The target was a putative pyridoxamine 5'-phosphate oxidase domain-containing protein from unclassified Euryarchaeota, possibly just one domain of it: MTEYHLQRTDREITDPAEILEVVRMQAFMTIAMARAGVPYLATVNYAFDADRRAFYFHCAPTGKKVDVIEANPTVWCQILEDRGYIDGKCDWAYRSVQFPGTARFTSDPDEKRRALHVIIDKLERDPEAKRRLLAEANLDEVRVCRIDAGPFTGKKNLGPDAARRSARKPRARSTRLPRAQR

The starting design was a helical minibinder of 67 residues: GKAKEFLKNNPKLFELALKVTAEIARKVVGMTDKQIKKYVDILKKGEASDEIYERLYKHLMEYLKKQ

Backbone model:
């Protein structure tokens, strides 16, 4: 396993609180994995448990990511915050965090319930919804993957005076209903 | 800025904030003791950006709310 080395020190995220901010704010993580030298990527909704330095996601009990991880638990993960194109620069604003990890599926009911707590805490703002979802969880119908994380490496590109949001960035705050066909 | 000035004017709180950040660096990010010492020294000297001191203040306040 090769250690990660940053080539552009001016783009390194040096503030550990900023790295944690990126890790906690994004919806998706990309997991790089490999079986017999063949790479595979999966993108998952995740939650991070800082006390345990573990990421959790849940998934269907069968599938390619399950097969690949069970054959080879070594993974490399990336969390990306897309901040859009920088007008006039042919360059993009972003923050990213990468780390090596060891992935395993847990069968322990206590760990599954803790993982669901972390996931639901990240997703739900309403305390009643949190309580209901936790009470209604069927631990037998999901697989929970734990990724024990190695050291985080952060990288960003924001420019000297501005991190600019591109007008071309997808509408993240639209509440508009889908339009009829045509 | 305002967070930096607050921390400088409250040395015991500043020291606590540095301990909170060091714990995040070690336990969460996985930084080595050498990396942490270098970073903390920069913070003590007032040599980090205002944005970094705003985050330092934010995490201090979150820690204090949990006491």
């Amino acid at each position: 396993m090769t250690e990660y080395h940053l080539q552009r020190t001016d783009r390194e995220i040096t503030d550990p609180a900023e790295i944690l901010e990126v890790v906690r704010m994004q919806a998706f993580m990309t997991i790089a994995m490999a079986r017999a030298g063949v790479p595979y990527l999966a993108t998952v909704n995740y939650a991070f448990d800082a006390d345990r330095r573990a990421f959790y996601f849940h998934c269907a009990p069968t599938g390619k990511k399950v097969d690949v991880i069970e054959a080879n638990p070594t993974v490399w993960c990336q969390i990306l915050e897309d901040r859009g194109y920088i007008d006039g620069k042919c360059d993009w604003a972003y923050r990213s965090v990468q780390f090596p990890g060891t992935a395993r599926f847990t069968s322990d009911p206590d760990e599954k319930r803790r993982a669901l707590h972390v996931i639901i805490d990240k997703l739900e703002r309403d305390p009643e919804a949190k309580r209901r979802l936790l009470a209604e969880a069927n631990l037998d119908e999901v697989r929970v993957c734990r990724i024990d994380a190695g050291p985080f490496t952060g990288k960003k590109n924001l420019g000297p005076d501005a991190a600019r949001r591109s007008a071309r960035k997808p509408r993240a705050r639209s509440t508009r209903l889908p339009r009829a066909q045509r | 800025g305002k967070a930096k000035e607050f921390l400088k004017n409250n040395p015991k709180l500043f020291e606590l904030a540095l301990k909170v950040t060091a714990e995040i660096a070690r336990k969460v990010v996985g930084m080595t003791d050498k990396q942490i010492k270098k970073y903390v020294d920069i913070l003590k000297k007032g040599e980090a950006s205002d944005e970094i001191y705003e985050r330092l203040y934010k995490h201090l306040m979150e820690y204090l709310k949990k006491q």

The site on the target centered on a helical stretch from P16 to E21, preceded by a loop bearing E12, T14 and D15. It extended to F48, R53 and R95 on strands, A50 in a helix, and P151 and F152 in another loop. It thus offered both a nonpolar surface, around P16, I19, L20 and F48, and an acidic cluster made of D15, E18 and E21.

The binder faced the nonpolar surface with its second helix, which carried I24, A25, K27, V28 and V29, and with M31 in the following loop. Y39 on its third helix lay against the target's T14 to P16, while E51, I52, R55 and H59 on its fourth helix lined the acidic side. Each candidate was a mutation of the incumbent, the best design so far, and was compared with it. Every structure described here, and every gain, loss or tie, came from computation and not from experiment.

The first candidate, G30L, ranked worse than the starting design. The binder's G30, in the loop after the second helix, had only grazed the target's R53 and P151, and with leucine there the complex could not be modelled with confidence. Glycine can adopt backbone angles that are costly for other residues, so it may have mattered more for the turn than for any contact.

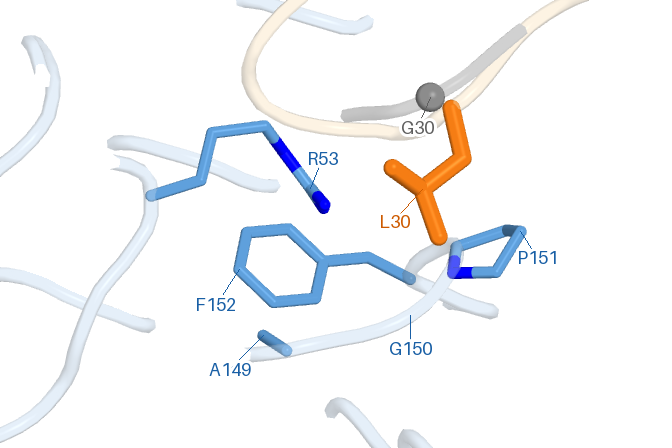
G30L, laid onto the earlier pose near the target's R53, P151 and F152, with the old residue in gray, the new one in orange and target residues in blue. Dashes in these pictures mark polar contacts in a single prediction; only those that persist from model to model count as bonds in the text.

R55T was a far poorer predicted binder. From the binder's fourth helix, R55 had formed salt bridges with the target's D15, E18 and E21 and rested against A17 and E18, despite the positive charge of the target's R95 nearby. The mutant had no reliable pose. Threonine is short and neutral, and presumably could neither reach the acidic cluster nor balance its charge.

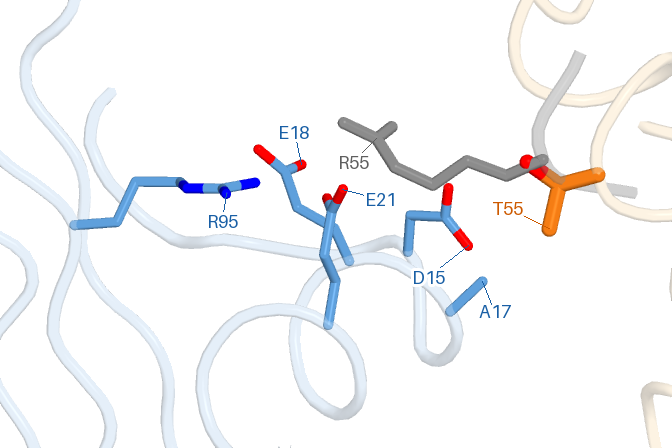
R55T beside the target's D15, A17, E18, E21 and R95.

R55Y also ranked far lower, with its placement on the target uncertain. Tyrosine restores much of the length and can donate a hydrogen bond, but it cannot form a salt bridge. Size and polarity apparently did not replace what arginine offered the target's acids.

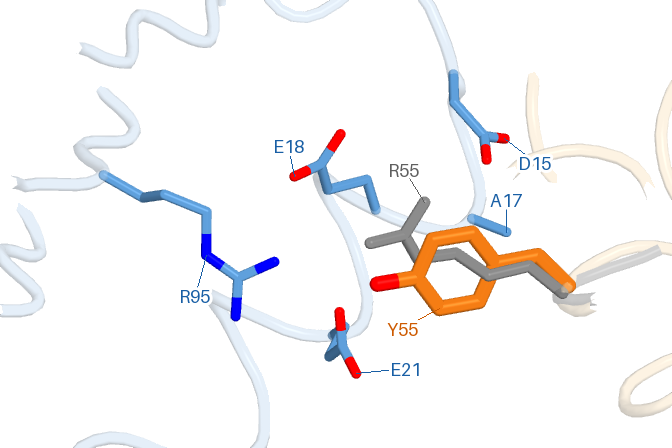
R55Y, overlaid on the earlier pose, with the target's D15, E18 and E21.

R55K was predicted to impair binding severely, and it too gave no dependable pose. Since lysine keeps the positive charge, charge alone was evidently insufficient. Arginine's broad, flat guanidinium group can donate hydrogen bonds to several carboxylates at once, a likely reason why threonine, tyrosine and lysine all fell short.

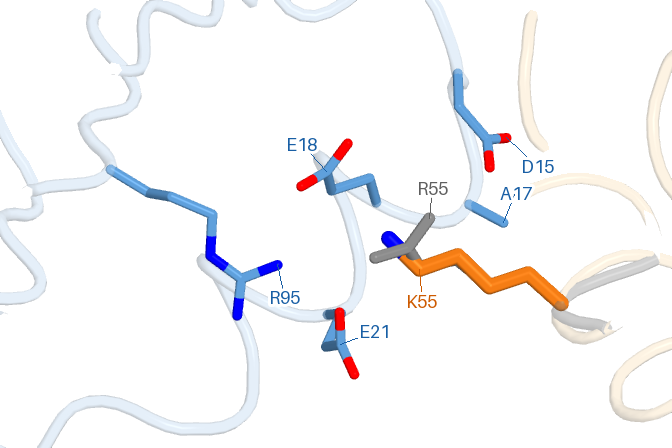
R55K, overlaid on the earlier pose, facing the target's D15, E18 and E21.

A25M ranked far worse than the incumbent. The methyl group of A25, on the binder's second helix, had sat against the target's P16, whereas the methionine variant could not be placed with any certainty. Both side chains are nonpolar, so the likelier problem was a lack of room between the helix and the proline ring.

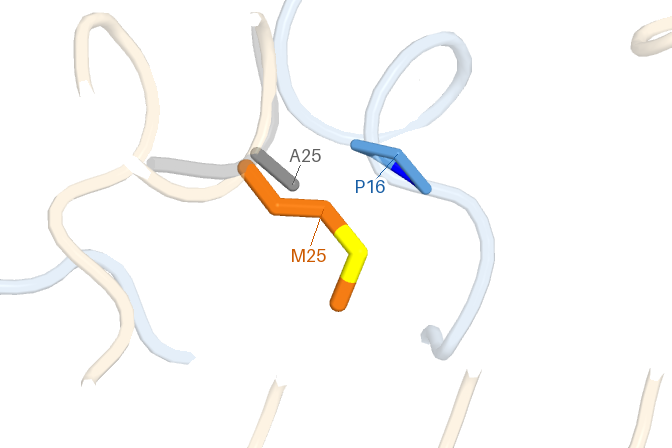
A25M next to the target's P16.

With Y39M, the design became a much poorer predicted binder. The binder's Y39 had covered the target's T14, D15 and P16 and made a hydrogen bond to D15. Methionine has neither a ring nor a hydroxyl, and no convincing pose emerged, although this candidate alone could not show whether those losses were the cause.

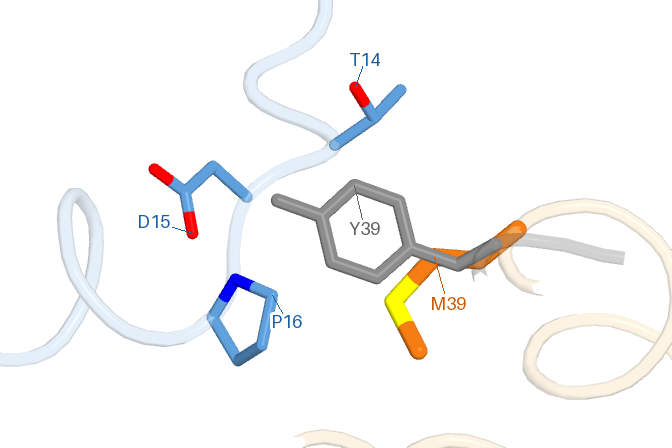
Y39M alongside the target's T14, D15 and P16.

Y39G ranked about level with the incumbent, which stayed in place. Glycine made no stable contact with the target, and the binder's I24 also lost its contact with P16. Removing the whole side chain at so little cost suggested that the tyrosine's contacts were dispensable, and that their loss did not account for the methionine result.

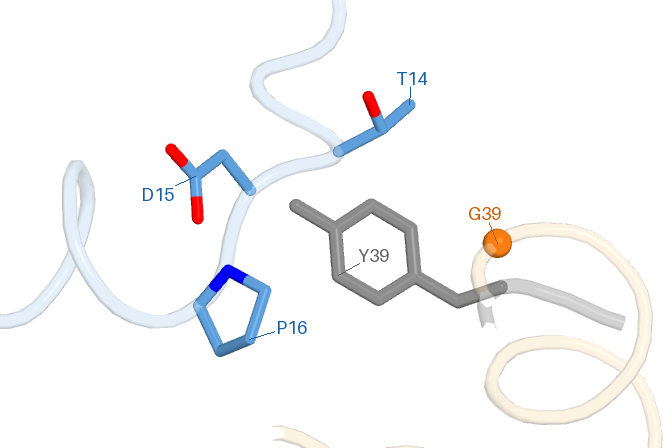
Y39G with the target's T14, D15 and P16.

V29W was predicted to impair binding greatly. At the end of the binder's second helix, V29 had nestled against the target's P16, I19 and F152, while its backbone formed a hydrogen bond with the backbone of F152. Tryptophan left the pose unresolved. Its large ring system may not have fitted where the two main chains came so close.

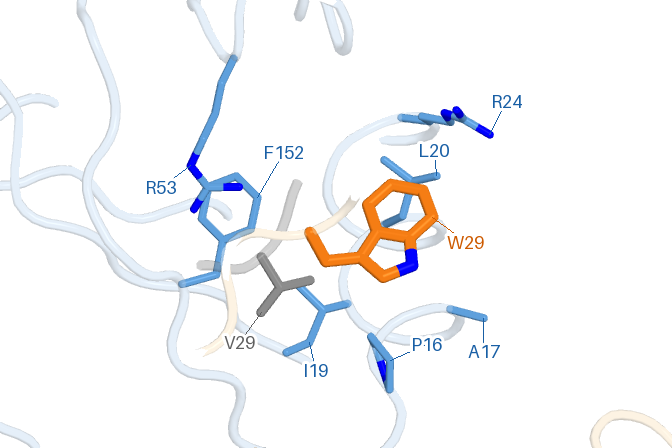
V29W among the target's P16, I19, L20, R53 and F152.

Y39L ranked much lower, again without a trustworthy pose. Like methionine, leucine put a nonaromatic, nonpolar side chain where tyrosine had met the target's D15 and P16. Such a group might be worse than an empty space beside a charged aspartate, but the contacts did not explain why glycine was tolerated and these two were not.

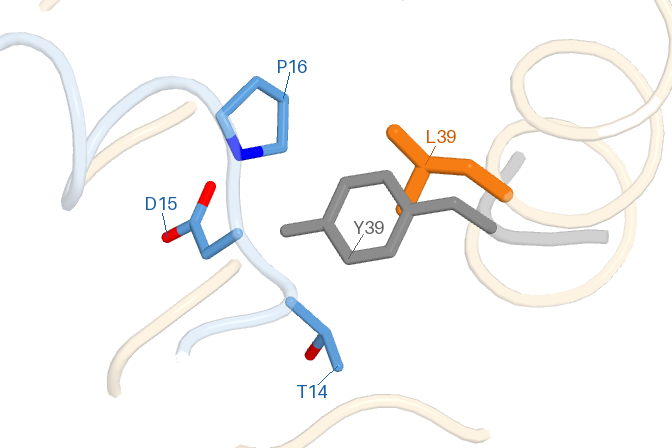
Y39L near the target's T14, D15 and P16.

V29M was a far poorer predicted binder, and its position on the target was in doubt. Methionine is slimmer and more flexible than tryptophan, yet still longer than valine. Nonpolar character was apparently not enough for the space bounded by the target's P16, I19 and F152.

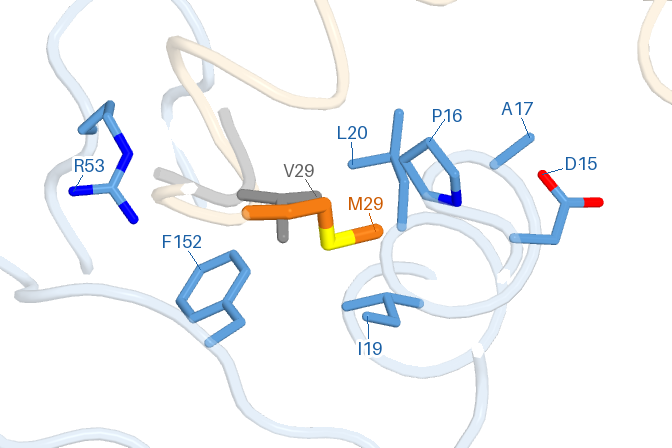
V29M, superimposed on the earlier pose, with the target's P16, I19, L20 and F152.

V29I ranked worse, though the drop was smaller than with tryptophan or methionine. Isoleucine keeps valine's branching and adds just one carbon, yet even this variant could not be docked reliably. The result pointed to a close fit around the binder's V29.

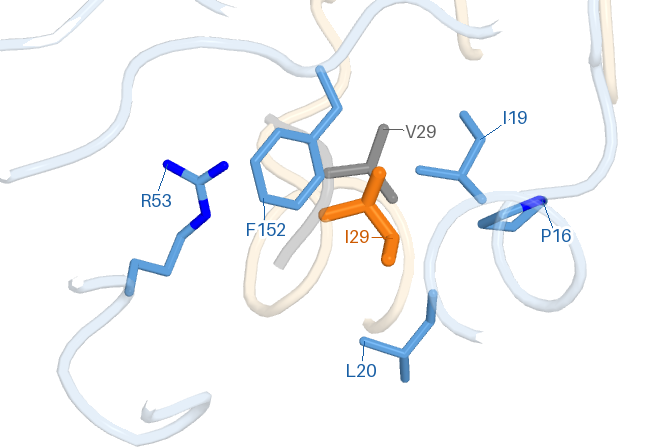
V29I beside the target's P16, I19, L20 and F152.

A25Q was predicted to impair binding, although less than A25M had. It replaced the small contact with the target's P16 by a long polar side chain, and no well-defined pose resulted. Glutamine and methionine differ in polarity but are both much larger than alanine, which made crowding a plausible common cause.

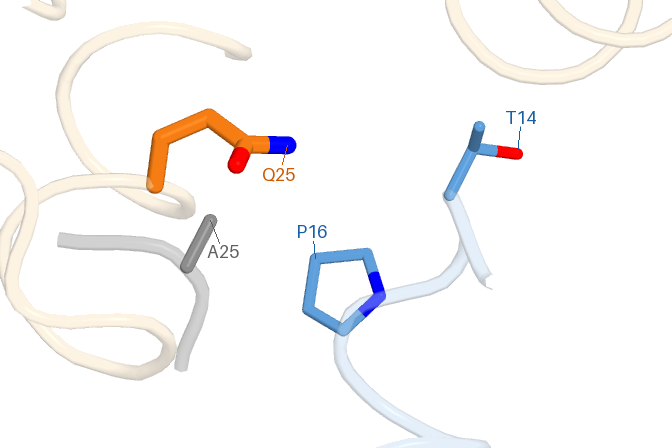
A25Q near the target's T14 and P16.

V29K ranked lower than the incumbent. The binder took up a different pose, in which K29 had no lasting contact with the target and valine's interactions with P16, I19 and F152 were gone. Burying a charge among those residues would be costly, and lysine, like every other replacement tried here, was also larger than valine.

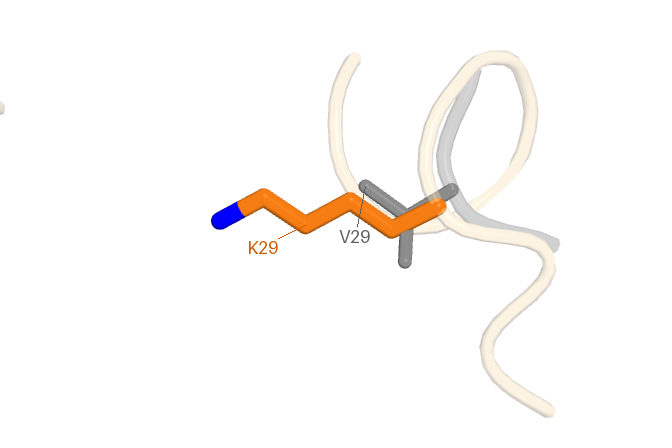
V29K, with the old binder laid onto the new pose and no target residue close enough to draw.

I52T was a far better predicted binder and became the incumbent. On the binder's fourth helix, I52 had pressed against the target's D15, and threonine kept that contact. The pose shifted: the binder's V29 gained contact with L20, its E51 was no longer close to the like-charged E18, and its I24 came away from P16.

Threonine is branched like isoleucine but smaller and more polar, which may suit a neighbor of aspartate, although no new hydrogen bond appeared. The gain may instead have come from the resettling of the binder, which added nonpolar contact and eased a repulsion. All later candidates carried I52T.

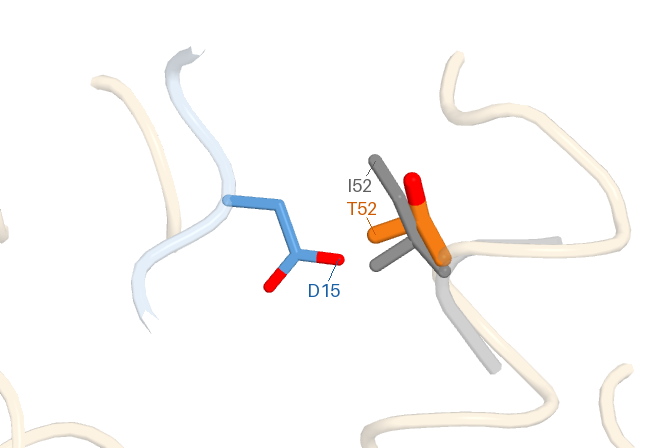
I52T against the target's D15.

V28F ranked worse than this new incumbent. The binder's V28 had lain against the target's L20 and F48, with a backbone hydrogen bond to R53. Phenylalanine retained L20 and that bond, but exchanged F48 for A50. As the pose moved, the binder's I24 regained P16, while K27 lost its backbone hydrogen bond to R53 and T52 parted from D15. The larger ring seemed to have displaced the binder at a net cost.

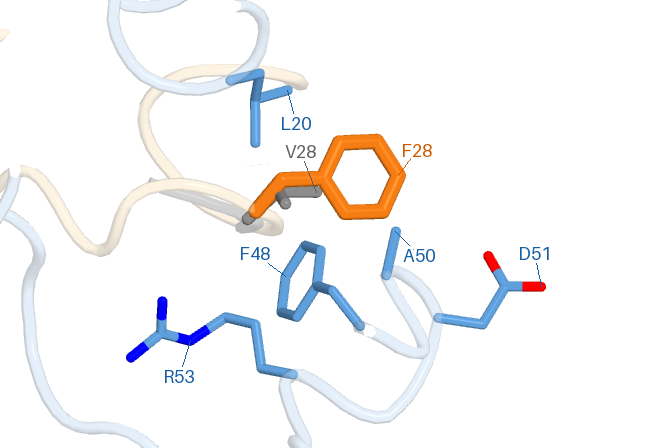
V28F with the target's L20, F48, A50 and R53.

A25I was predicted to impair binding substantially. Isoleucine still touched the target's P16, but the binder shifted and made new contacts: a backbone hydrogen bond from V29 to R53, packing of T32 on P151, and a hydrogen bond from Q35 to the backbone of F152. In exchange, K27 lost its bond to R53, V28 left F48, and the main-chain bond between V29 and F152 broke. As with methionine and glutamine, extra bulk at position 25 probably kept the helix from seating properly, and the new contacts did not compensate.

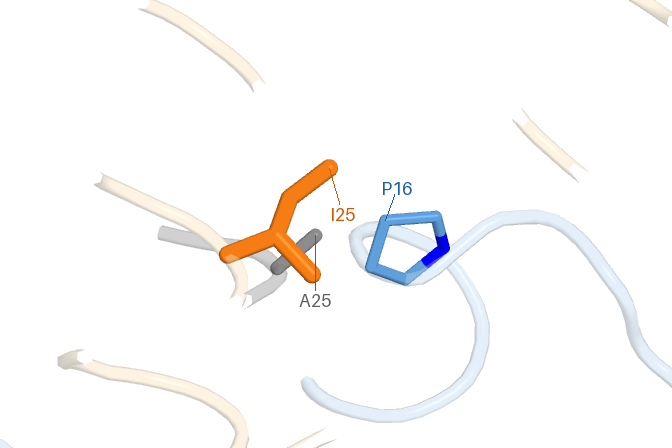
A25I against the target's P16.

M31Y was a poorer predicted binder. The binder's loop residue M31 had rested on the target's P16. Tyrosine kept that contact and added a hydrogen bond to the backbone of T14, with a shift in pose. The contacts gave no clear reason for the decline, but they showed that an extra hydrogen bond need not improve a design.

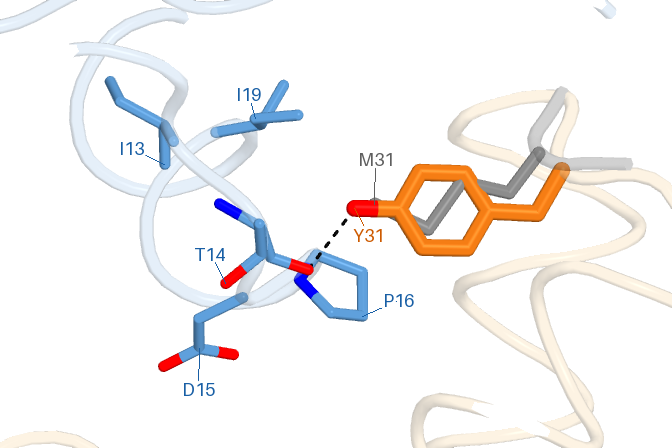
M31Y beside the target's T14, D15 and P16.

I24M was predicted to improve binding and took over as the incumbent. In the I52T design, I24 on the binder's second helix had only brushed the target's L20, whereas methionine lay across P16, A17 and L20. The pose adjusted, and the binder's H59 lost its contact with A17. A longer, unbranched side chain could apparently reach nonpolar surface that isoleucine had left uncovered.

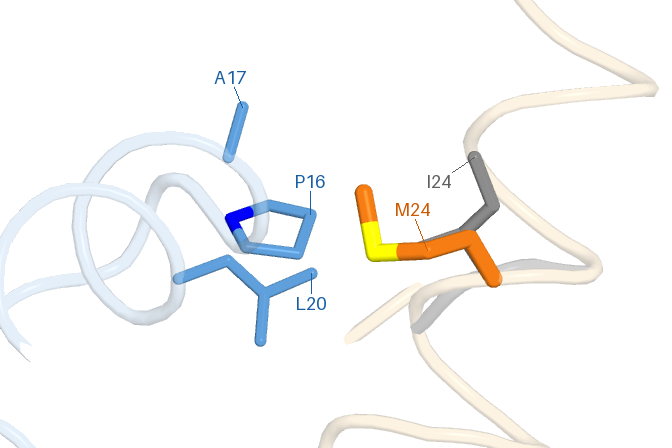
I24M with the target's P16, A17 and L20.

The best design overall was I24M+I52T, which ranked far higher than the starting design and had a confidently predicted interface. Its sequence was: GKAKEFLKNNPKLFELALKVTAEMARKVVGMTDKQIKKYVDILKKGEASDETYERLYKHLMEYLKKQ

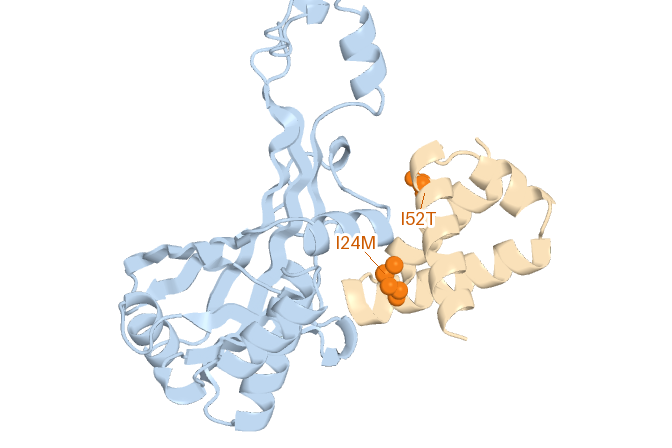
The final complex, with the target in pale blue, the binder in pale orange and the side chains that differ from the start as orange spheres.

Taken together, the predictions favored a binder that fitted closely over the target's nonpolar surface and answered its acidic cluster with arginine. The second helix did best with flexible methionine at position 24, spanning the target's P16, A17 and L20, and small alanine at 25, against P16. It needed compact valines at 28, against L20, F48 and A50, and at 29, against P16, I19, L20 and F152. This arrangement preserved backbone hydrogen bonds from the binder's K27 and V28 to R53 and from V29 to F152. In the adjoining loop, glycine at 30 and methionine at 31 ranked above the alternatives tried.

On the acidic side, the predictions favored the binder's R55 for its salt bridges with the target's D15, E18 and E21. They also preferred threonine to isoleucine at 52, even though T52 was no longer among the direct contacts in the final model. The binder's Y39 still lay on D15 and P16, but glycine served about as well there. The changes to avoid were larger side chains at 25, 28 or 29, methionine or leucine at 39, and the replacement of R55, even by lysine.